# Mutations in a minibinder designed against a response regulator

The target is a response regulator, or possibly one domain of it, with the sequence: MEFGHVGRVVVADDEPVVRRGLRTSVESTGEFHVVAEAADGHEAVEAVRTHLPDILLLDIHMPRMSGPEATAALRSPDSGAVVHIVVTTGVGLDADVEQALALGADAFLPKGAPREEVLAALRAVQEGDAALSPQVLRHVLDALGTPAAAQRRQARERLDVLSAREAEVLGLVAEGLTNREIGERLQLAQEEVKDRIGLMLAELDAANRLQLALLAHTAAGPEAEGAPQ

The starting minibinder has the sequence: SEKMEEMIDFAELITDGLIEYNDELYDNGIDDIDYMFGSMDILLNFFKNMFDIDDPEVDEDDKEFYEGLKEYLKGLIKYLFIQR

Predicted structure:
């Protein structure tokens, strides 16, 4: 912990054995503390409102996770604090990628991942760094299928406000590179990369780094073929 | 030992979780035993993380417990599926 802050985590899963296993992994080094557990969507929303965690580990398959109330509460906490959402997955990523992205998920994490992988994902999400490997990010983006033409047009219009330098950073974000790797490629300090990504999130009204990658992926669809370059 | 008691307690929690999951699959008409084996693998990974089973210096009795648990759960899954 760079600032002595212990990351505050809510674990939301309807299986008691999963909650206990995740708590053990999350708390293994003292960097993070599970401040509450939830067994359904209603409890998850209440735990976020009550505890104001930094990160929600979320199984979106548990009961009462559908509907606009859960989405609104998880995306707009009363304190104004950002809640980072890491969606836990059981078998593959294909079932609910669209729902996870609609909730503003920052990352995906297989249930039963090694303890070190759990902690690395939490650190990356909290620091605004790449939480998915390039291979996993590609898999997530491919699982969404072909975007509708209107979505591609909207994505391209949103990206038109970016400078050439911002567009270069965004391209590497969409490849799954870390802030350090982007800095090495573009000869920028890692903190400058982090700052530029933060500004892009605000300018593009994007919830998180994964949403930036999604936006770039969507904009690169077949309607980009008509543009000279 | 205290660690062995914790391993037994967690093994019981795993077993109960698989039994409940089998009931859930049955209630939802899911007739694919691979869901049960997938869940077993996830829960055994939590066990390995919790008790450091993959550490090269792990106590051999602990590793032996894990292997016994794994074989027990495979048998349980086959039994539960036949009972459906």
């Amino acid at each position: 912990m760079e600032f002595g802050h212990v990351g505050r985590v809510v674990v939301a899963d309807d299986e008691p054995v999963v909650r206990r296993g995740l708590r053990t992994s999350v708390e293994s080094t003292g960097e993070f503390h599970v401040v509450a557990e939830a067994a359904d969507g209603h409890e998850a929303v209440e735990a976020v409102r009550t505890h104001l965690p930094d990160i929600l580990l979320l199984d979106i398959h548990m009961p009462r996770m559908s509907g606009p109330e859960a989405t609104a509460a998880l995306r707009s906490p009363d304190s104004g604090a950002v809640v980072h959402i890491v969606v836990t997955t059981g078998v593959g990523l294909d079932a609910d990628v669209e729902q996870a992205l609609a909730l503003g998920a920052d990352a995906f994490l297989p249930k039963g991942a090694p303890r070190e992988e759990v902690l690395a994902a939490l650190r990356a999400v909290q620091e605004g760094d790449a939480a998915l490997s390039p291979q996993v990010l590609r898999h997530v983006l491919d699982a969404l299928g072909t975007p509708a033409a209107a979505q591609r047009r909207q994505a391209r219009e949103r990206l038109d406000v970016l400078s050439a330098r911002e567009a270069e950073v965004l391209g590497l974000v969409a490849e799954g590179l870390t802030n350090r790797e982007i800095g090495e490629r573009l000869q920028l300090a890692q903190e400058e990369v982090k700052d530029r990504i933060g500004l892009m999130l605000a300018e593009l009204d994007a919830a998180n780094r994964l949403q930036l990658a999604l936006l770039a992926h969507t904009a690169a669809g077949p309607e980009a073929e008509g543009a000279p370059q | 030992s205290e660690k062995m008691e914790e391993m037994i307690d967690f093994a019981e929690l795993i077993t109960d979780g698989l039994i409940e999951y089998n009931d859930e699959l049955y209630d939802n008409g899911i007739d694919d035993i691979d869901y049960m084996f997938g869940s077993m693998d996830i829960l055994l990974n939590f066990f390995k993380n919790m008790f450091d089973i993959d550490d090269p210096e792990v106590d051999e009795d602990d590793k032996e417990f894990y292997e016994g648990l794994k074989e027990y759960l495979k048998g349980l899954i086959k039994y539960l599926f036949i009972q459906r």

All structures and outcomes described here are computed predictions, and none has been verified by measurement.

## F46Q and M50L

In the binder's second helix, Phe46 lies against target Val18, Gly21, Leu22, Lys111 and Gly112, and Met50 against target Arg20 and Thr24. Carrying F46Q and M50L, the binder is predicted to bind far more weakly than the starting design. It cannot be placed reliably on the target. Removing the ring from a largely nonpolar site is a plausible cause, although M50L may contribute.

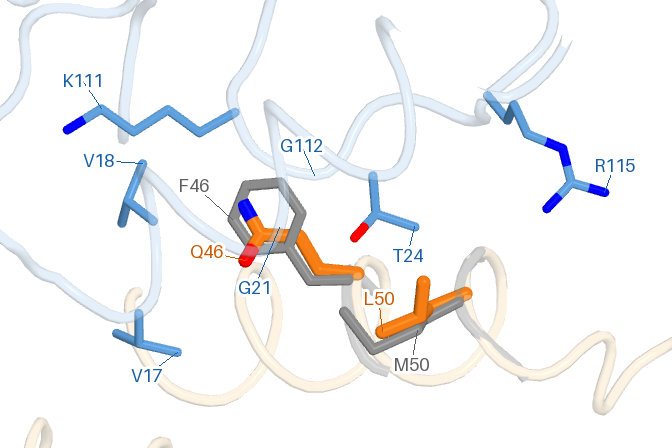
F46Q and M50L overlaid on the earlier pose near target Val18, Gly21, Thr24 and Lys111, with old side chains gray, new ones orange and target residues blue. In every panel, a dashed line is a polar contact in that particular model; only those that persist from model to model count as bonds in the text.

## I42E and M50E

Glutamates replace binder Ile42, which contacts target Gly90 and Lys111, and Met50, which contacts target Arg20 and Thr24. Per the model, the pair probably lowers affinity sharply relative to the starting design. No dependable binding mode emerges. The cost of stripping water from two carboxylates may outweigh any attraction to the nearby basic residues.

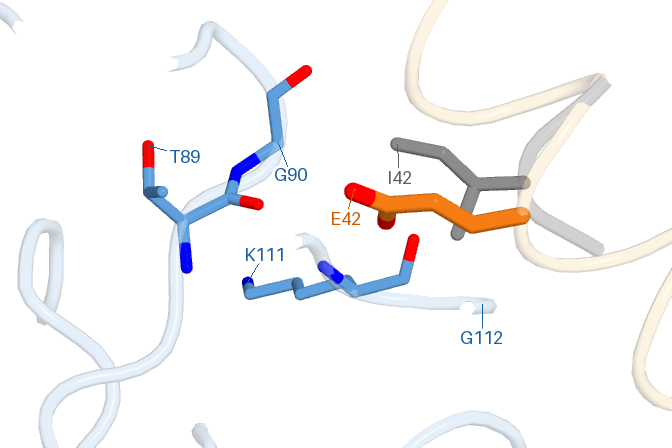
I42E beside target Gly90, Lys111 and Gly112.

## M50K

Binder Met50, resting on target Arg20 and Thr24, now changes alone to lysine. With M50K present, the binder's hold is expected to loosen greatly, so the starting design is kept. The mutant's position is uncertain, but a positive charge beside target Arg20 would plausibly be repelled.

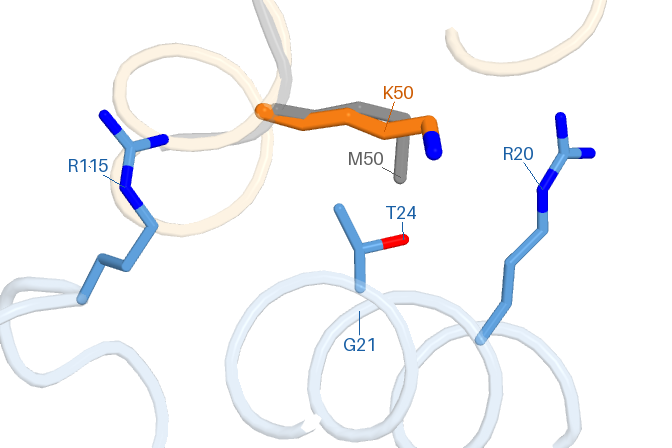
M50K overlaid on the earlier pose near target Arg20, Gly21 and Thr24.

## Y21K and F46Y

Tyr21, in the binder's first helix, only grazes target Glu15, while binder Phe46 fills the site between target Val18, Gly21, Leu22, Lys111 and Gly112. Following Y21K and F46Y, the complex is predicted to be far more stable, and this mutant becomes the best design so far.

Binder Lys21 forms a salt bridge with target Glu15. Binder Tyr46 preserves the ring's packing and adds a hydrogen bond to the backbone of target Gly112. Both mutations appear to add polar pairing while sacrificing little packing, though their contributions cannot be separated.

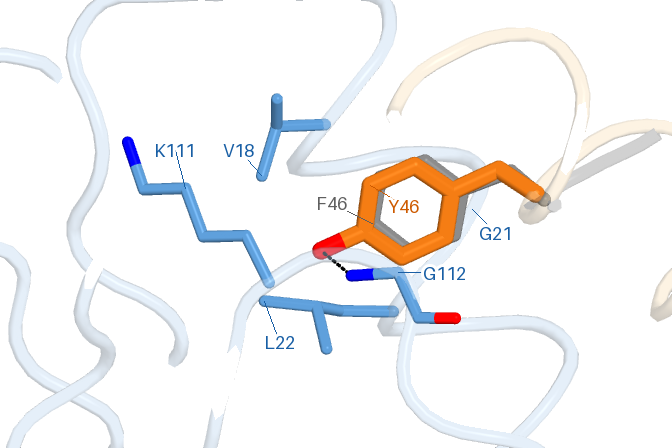
F46Y among target Val18, Gly21, Leu22, Lys111 and Gly112.

## I14Q

Binder Ile14, in the first helix, makes only marginal contact with target Val17. If I14Q is introduced into the best design so far, predicted binding weakens severely. No reliable complex is obtained, and so light a contact does not explain the loss. Isoleucine may help support the binder's own fold.

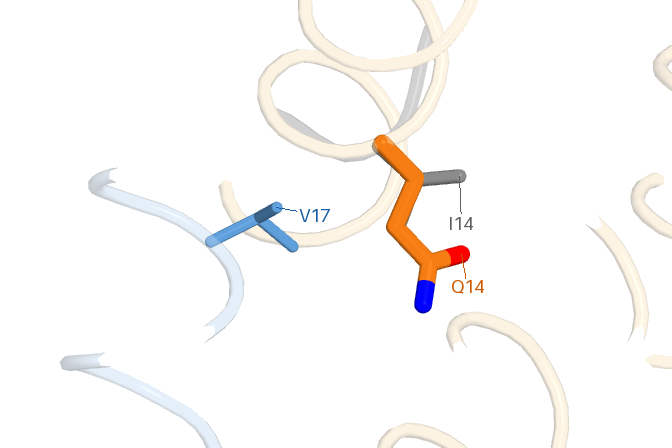
I14Q next to target Val17.

## F10K and K21R

In the first helix, binder Phe10 covers target Val17 and Arg20, and binder Lys21 pairs with target Glu15. After F10K and K21R, computed binding deteriorates greatly. The new contacts cannot be assigned. Since K21R conserves charge, the likelier cause is F10K, which trades a ring for a cation near target Arg20, but neither mutation is tested alone.

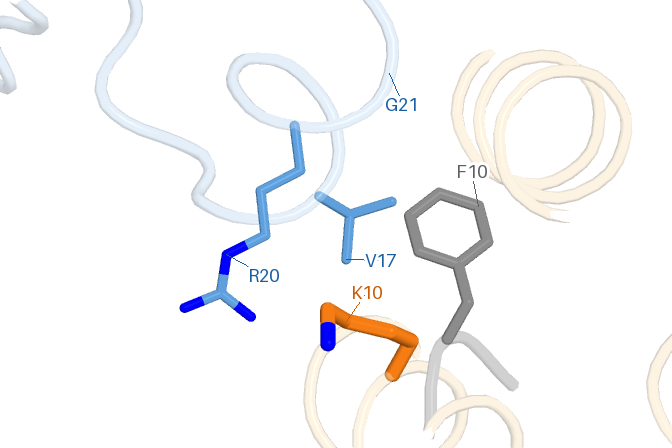
F10K near target Val17, Arg20 and Gly21.

## F10N and I42V

This mutant shrinks binder Phe10, which lies on target Val17 and Arg20, and binder Ile42, which lies on target Lys111. With F10N and I42V, the binder is heavily impaired in predicted binding relative to the best design so far.

Binder Asn10 hydrogen-bonds to target Arg20, and Val42 still reaches target Lys111. Elsewhere, binder Ile14 settles onto target Val17, Met50 shifts from target Thr24 to Gly21, and Asn49 loses its packing against target Pro114. The hydrogen bond seems a poor exchange for the lost nonpolar surface.

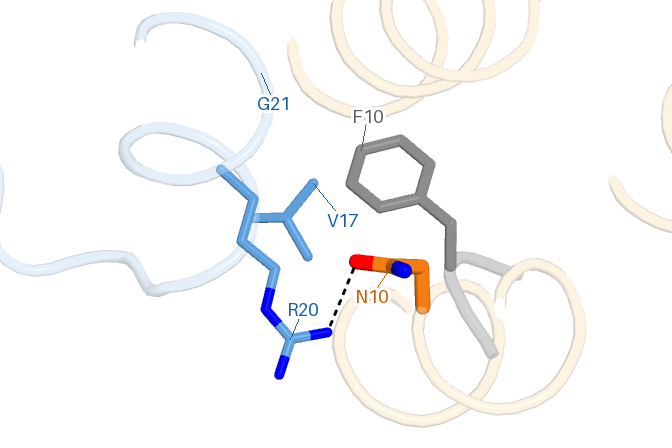
F10N with target Val17, Arg20 and Gly21.

## F10D

Here the only mutation is to aspartate at binder Phe10, the partner of target Val17 and Arg20. According to the model, F10D probably causes a large drop in affinity. The binder finds no convincing placement, even though aspartate could in principle pair with arginine. This suggests that the position needs a broad nonpolar face more than a complementary charge.

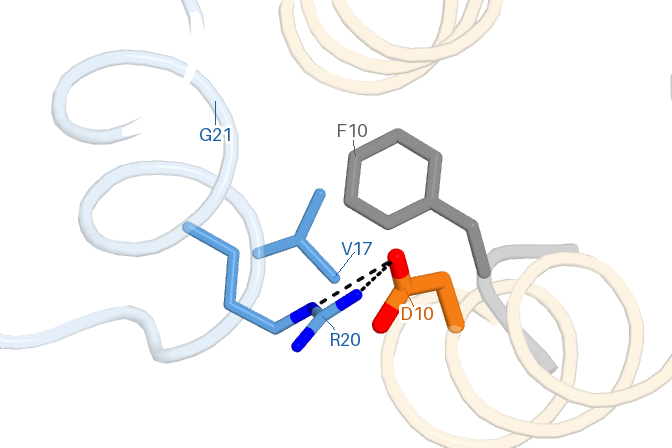
F10D beside target Val17, Arg20 and Gly21.

## D9L and N45T

Binder Asp9 brushes target Arg20, and binder Asn45, in the second helix, sits against target Gly112. Once D9L and N45T are present, the modelled hold on the target loosens drastically. The bound geometry is unresolved. Branched threonine may fit poorly against the target loop, or losing an acid near target Arg20 may matter.

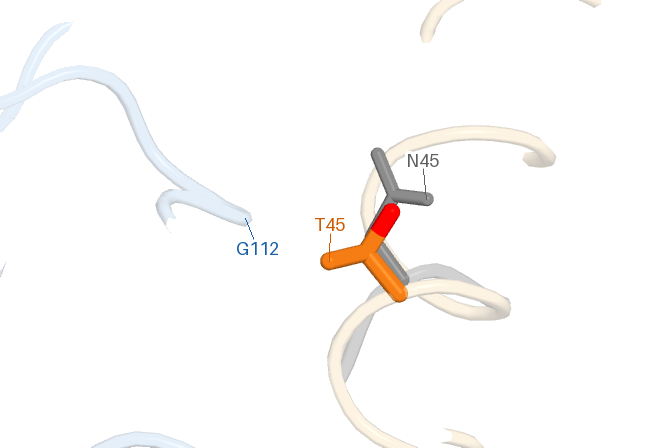
N45T next to target Gly112.

## M50E and K78L

Binder Met50 touches target Arg20 and Thr24, whereas Lys78, in the binder's third helix, has no persistent target contact. Following M50E and K78L, the complex is predicted to be less stable, and neither mutation is kept.

Binder Glu50 gains a salt bridge with target Arg20, and Leu78 stays out of steady contact. However, binder Lys21 loses its bridge to target Glu15, binder Asn49 slips off target Pro114, and binder Glu24 approaches the like-charged target Asp14. These distant changes may outweigh the local gain, and either mutation could lie behind them.

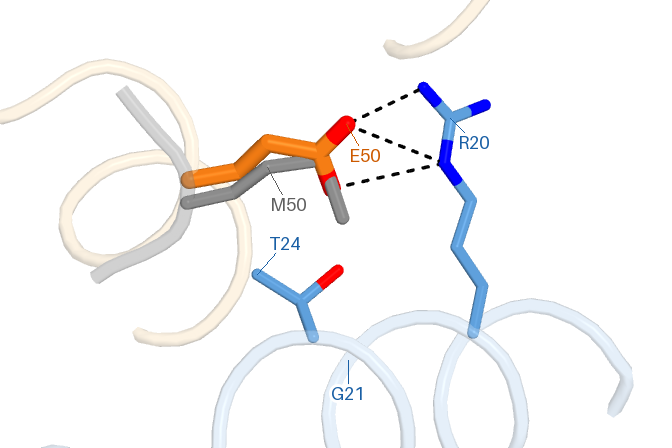
M50E near target Arg20, Gly21 and Thr24.

## L43Y

Leu43, in the binder's second helix, contacts target Val17. If L43Y is introduced, binding is predicted to improve, and the mutation joins Y21K and F46Y in the best design so far.

Binder Tyr43 retains the contact with target Val17, and it also lies against target Glu15 and hydrogen-bonds to it. Tyrosine probably suits this boundary between nonpolar and charged surface because its ring can cover the valine while its hydroxyl reaches the acid.

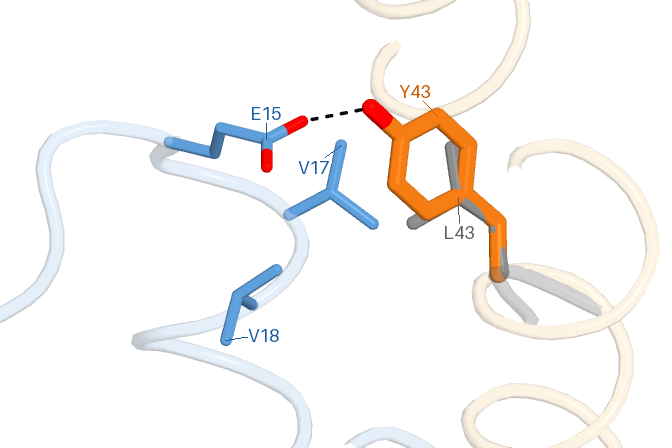
L43Y with target Glu15, Val17 and Val18.

## F10P, Y43F and N49L

Binder Phe10 meets target Val17 and Arg20, and Tyr43 engages target Glu15 and Val17. Binder Asn49 hydrogen-bonds to the backbone of target Ala113, rests on Pro114 and Arg115, and bonds to Arg115 through its own backbone. After F10P, Y43F and N49L, predicted binding falls far below that of the best design so far.

No trustworthy arrangement results, and each mutation offers a possible cause. Proline tends to disrupt helices, phenylalanine lacks the hydroxyl, and leucine cannot make side-chain hydrogen bonds.

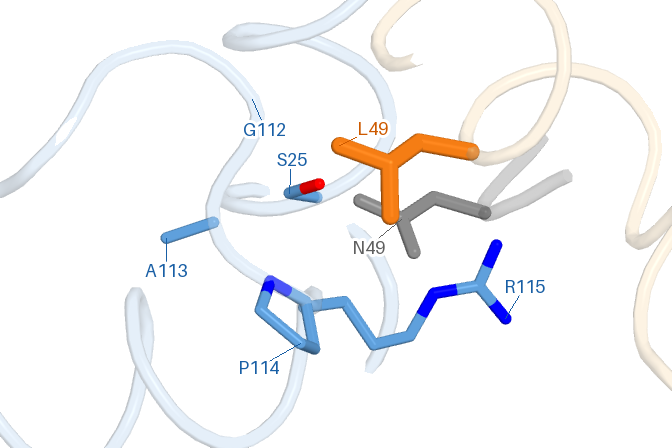
N49L beside target Ala113, Pro114 and Arg115.

## G17V and M50N

Binder Gly17, in the first helix, scarcely reaches target Val17, while binder Met50 spans target Arg20 and Thr24. Carrying G17V and M50N, the binder is predicted to bind less well than the best design so far.

The new valine contacts target Pro16 and Val17, and binder Ile14 also meets target Val17. Binder Asn50 touches and hydrogen-bonds to target Thr24, but neither it nor binder Leu13 now packs against target Arg20. Uncovering that arginine may cost more than the added contacts return.

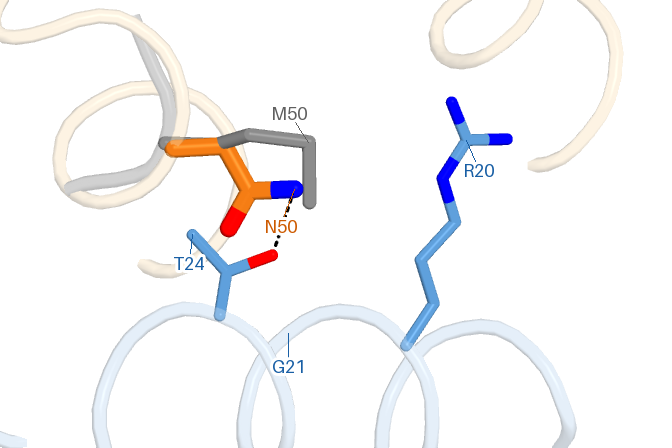
M50N near target Arg20, Gly21 and Thr24.

## F10Y, I42A and Y46E

Binder Phe10 contacts target Val17 and Arg20, Ile42 contacts target Gly90 and Lys111, and Tyr46 occupies the site around target Val18, Leu22 and Gly112. The model indicates that F10Y, I42A and Y46E together probably reduce affinity greatly.

Binder Tyr10 keeps its packing and adds a hydrogen bond to the backbone of target Val17, which binder Ile14 also contacts. Binder Ala42 hardly reaches the target, and Tyr35 loses target Val91. Binder Glu46 still bonds to the target's Gly112 backbone but gives up Val18, Leu22 and Lys111. Lost packing along the second helix is the likely cause, leaving the effect of F10Y itself unknown.

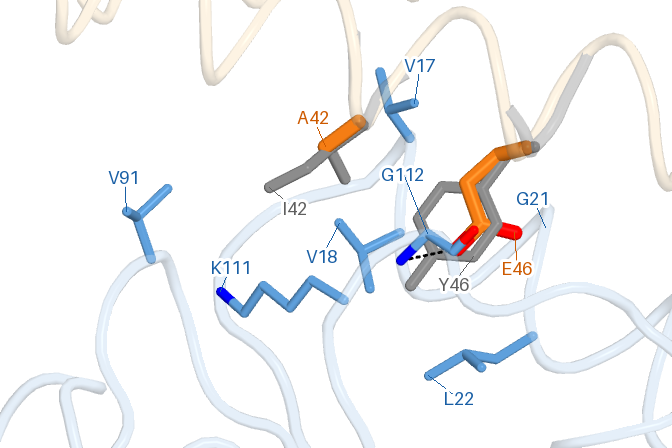
Y46E and I42A among target Val18, Gly21, Leu22, Lys111 and Gly112.

## Y46W

Tryptophan replaces binder Tyr46, which nestles among target Val18, Gly21, Leu22 and Lys111 and bonds to the Gly112 backbone. With Y46W in place, the binder's hold is expected to become far looser. The model gives no clear docking position. The larger indole probably does not fit this site, and it cannot reproduce the placement of the tyrosine hydroxyl.

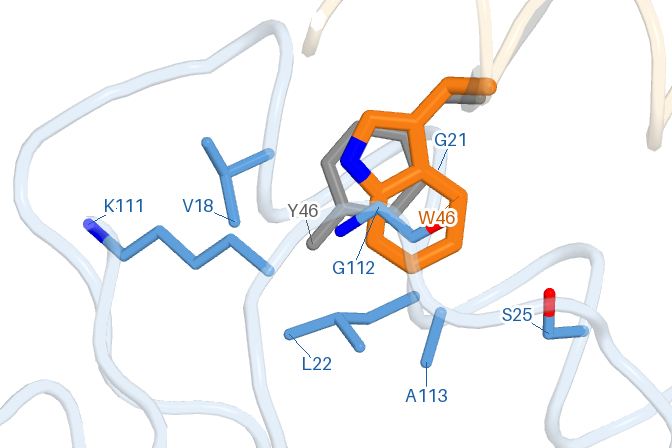
Y46W with target Val18, Gly21, Leu22, Ser25 and Gly112.

## S39K, D52Y and F81I

Binder Ser39, in the second helix, lightly touches target Val91, and binder Asp52, in a loop, forms a salt bridge with target Arg115. Phe81, in the binder's third helix, has no lasting target contact. Following S39K, D52Y and F81I, the computed complex is more stable, and all three mutations are carried forward.

Binder Lys39 lies against target Glu15 and forms a salt bridge with it, despite approaching the positive target Lys111. Binder Tyr52 replaces the bridge to target Arg115 with packing, and Ile81 remains off the interface. Binder Ile14 and Lys21 gain packing against target Val17 and Glu15, respectively, while binder Tyr35 loses target Val91. Fuller engagement of target Glu15 may explain the gain, but no mutation is isolated.

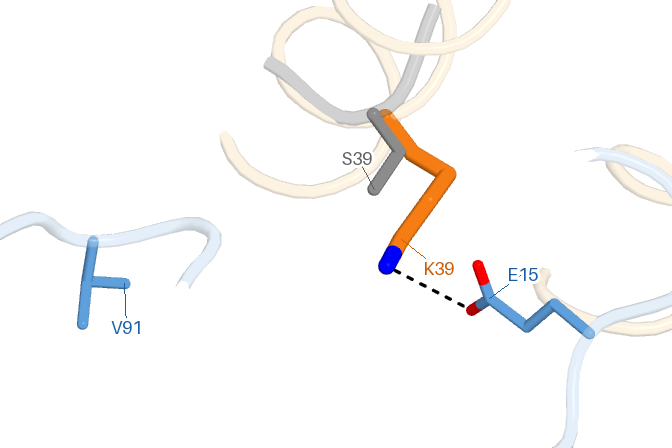
S39K near target Glu15 and Val91.

## M50E

Binder Met50, still against target Arg20 and Thr24, becomes glutamate with no accompanying mutation. If M50E is introduced, predicted binding stays about the same, and methionine is retained.

Binder Glu50 forms a salt bridge with target Arg20 and both touches and hydrogen-bonds to Thr24. These interactions appear to balance the loss of nonpolar contact. The earlier losses with M50E may therefore reflect its companion mutations or the different backgrounds.

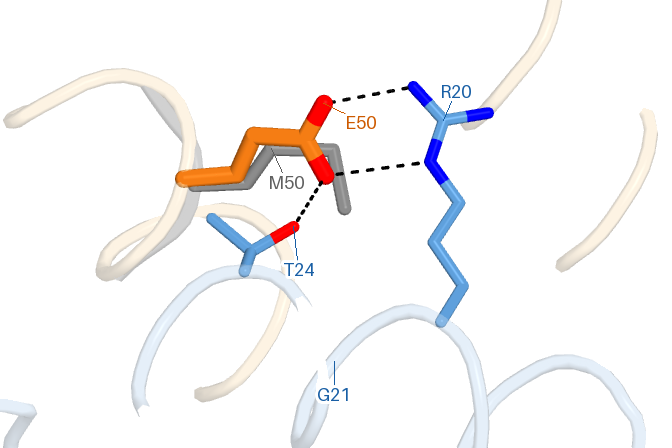
M50E beside target Arg20, Gly21 and Thr24.

## The resulting design and the target's preferences

The best design overall carries Y21K, S39K, L43Y, F46Y, D52Y and F81I. Its interface is modelled with confidence, and it is predicted to bind far better than the starting design.

Its sequence is: SEKMEEMIDFAELITDGLIEKNDELYDNGIDDIDYMFGKMDIYLNYFKNMFYIDDPEVDEDDKEFYEGLKEYLKGLIKYLIIQR

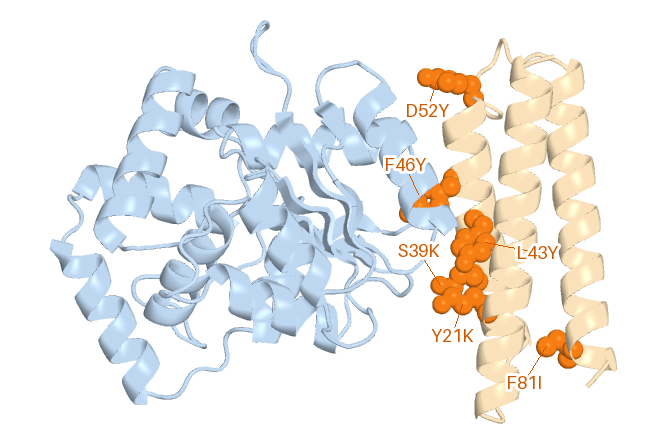
The whole final complex, with the target pale blue, the binder pale orange and side chains that differ from the start as orange spheres.

The predictions favor an interface built on two aromatic anchors. Binder position 46 suits tyrosine, which fills the site by target Val18, Gly21 and Leu22 and bonds to the Gly112 backbone. Tryptophan fares poorly there, as do combinations containing glutamine or glutamate. Binder position 10 suits phenylalanine over target Val17 and Arg20, supported by nonpolar Leu13 and Ile14 on the same binder helix.

Around these anchors, the model favors partners for target Glu15: tyrosine at binder position 43 and, on the evidence of combined mutations, lysines at 21 and 39. Binder Ile42, Asn45, Asn49 and Tyr52 follow the target from Lys111 to Arg115, supplying packing and, through Asn49, hydrogen bonds. Binder position 50 accepts methionine or, in the final background, glutamate, both of which reach target Arg20 and Thr24.

The predictions argue against lysine beside target Arg20, against small polar residues at binder position 10, and against glutamine at 14. In general, new hydrogen bonds and salt bridges accompany better predicted binding when the nonpolar packing at the center of the interface is preserved.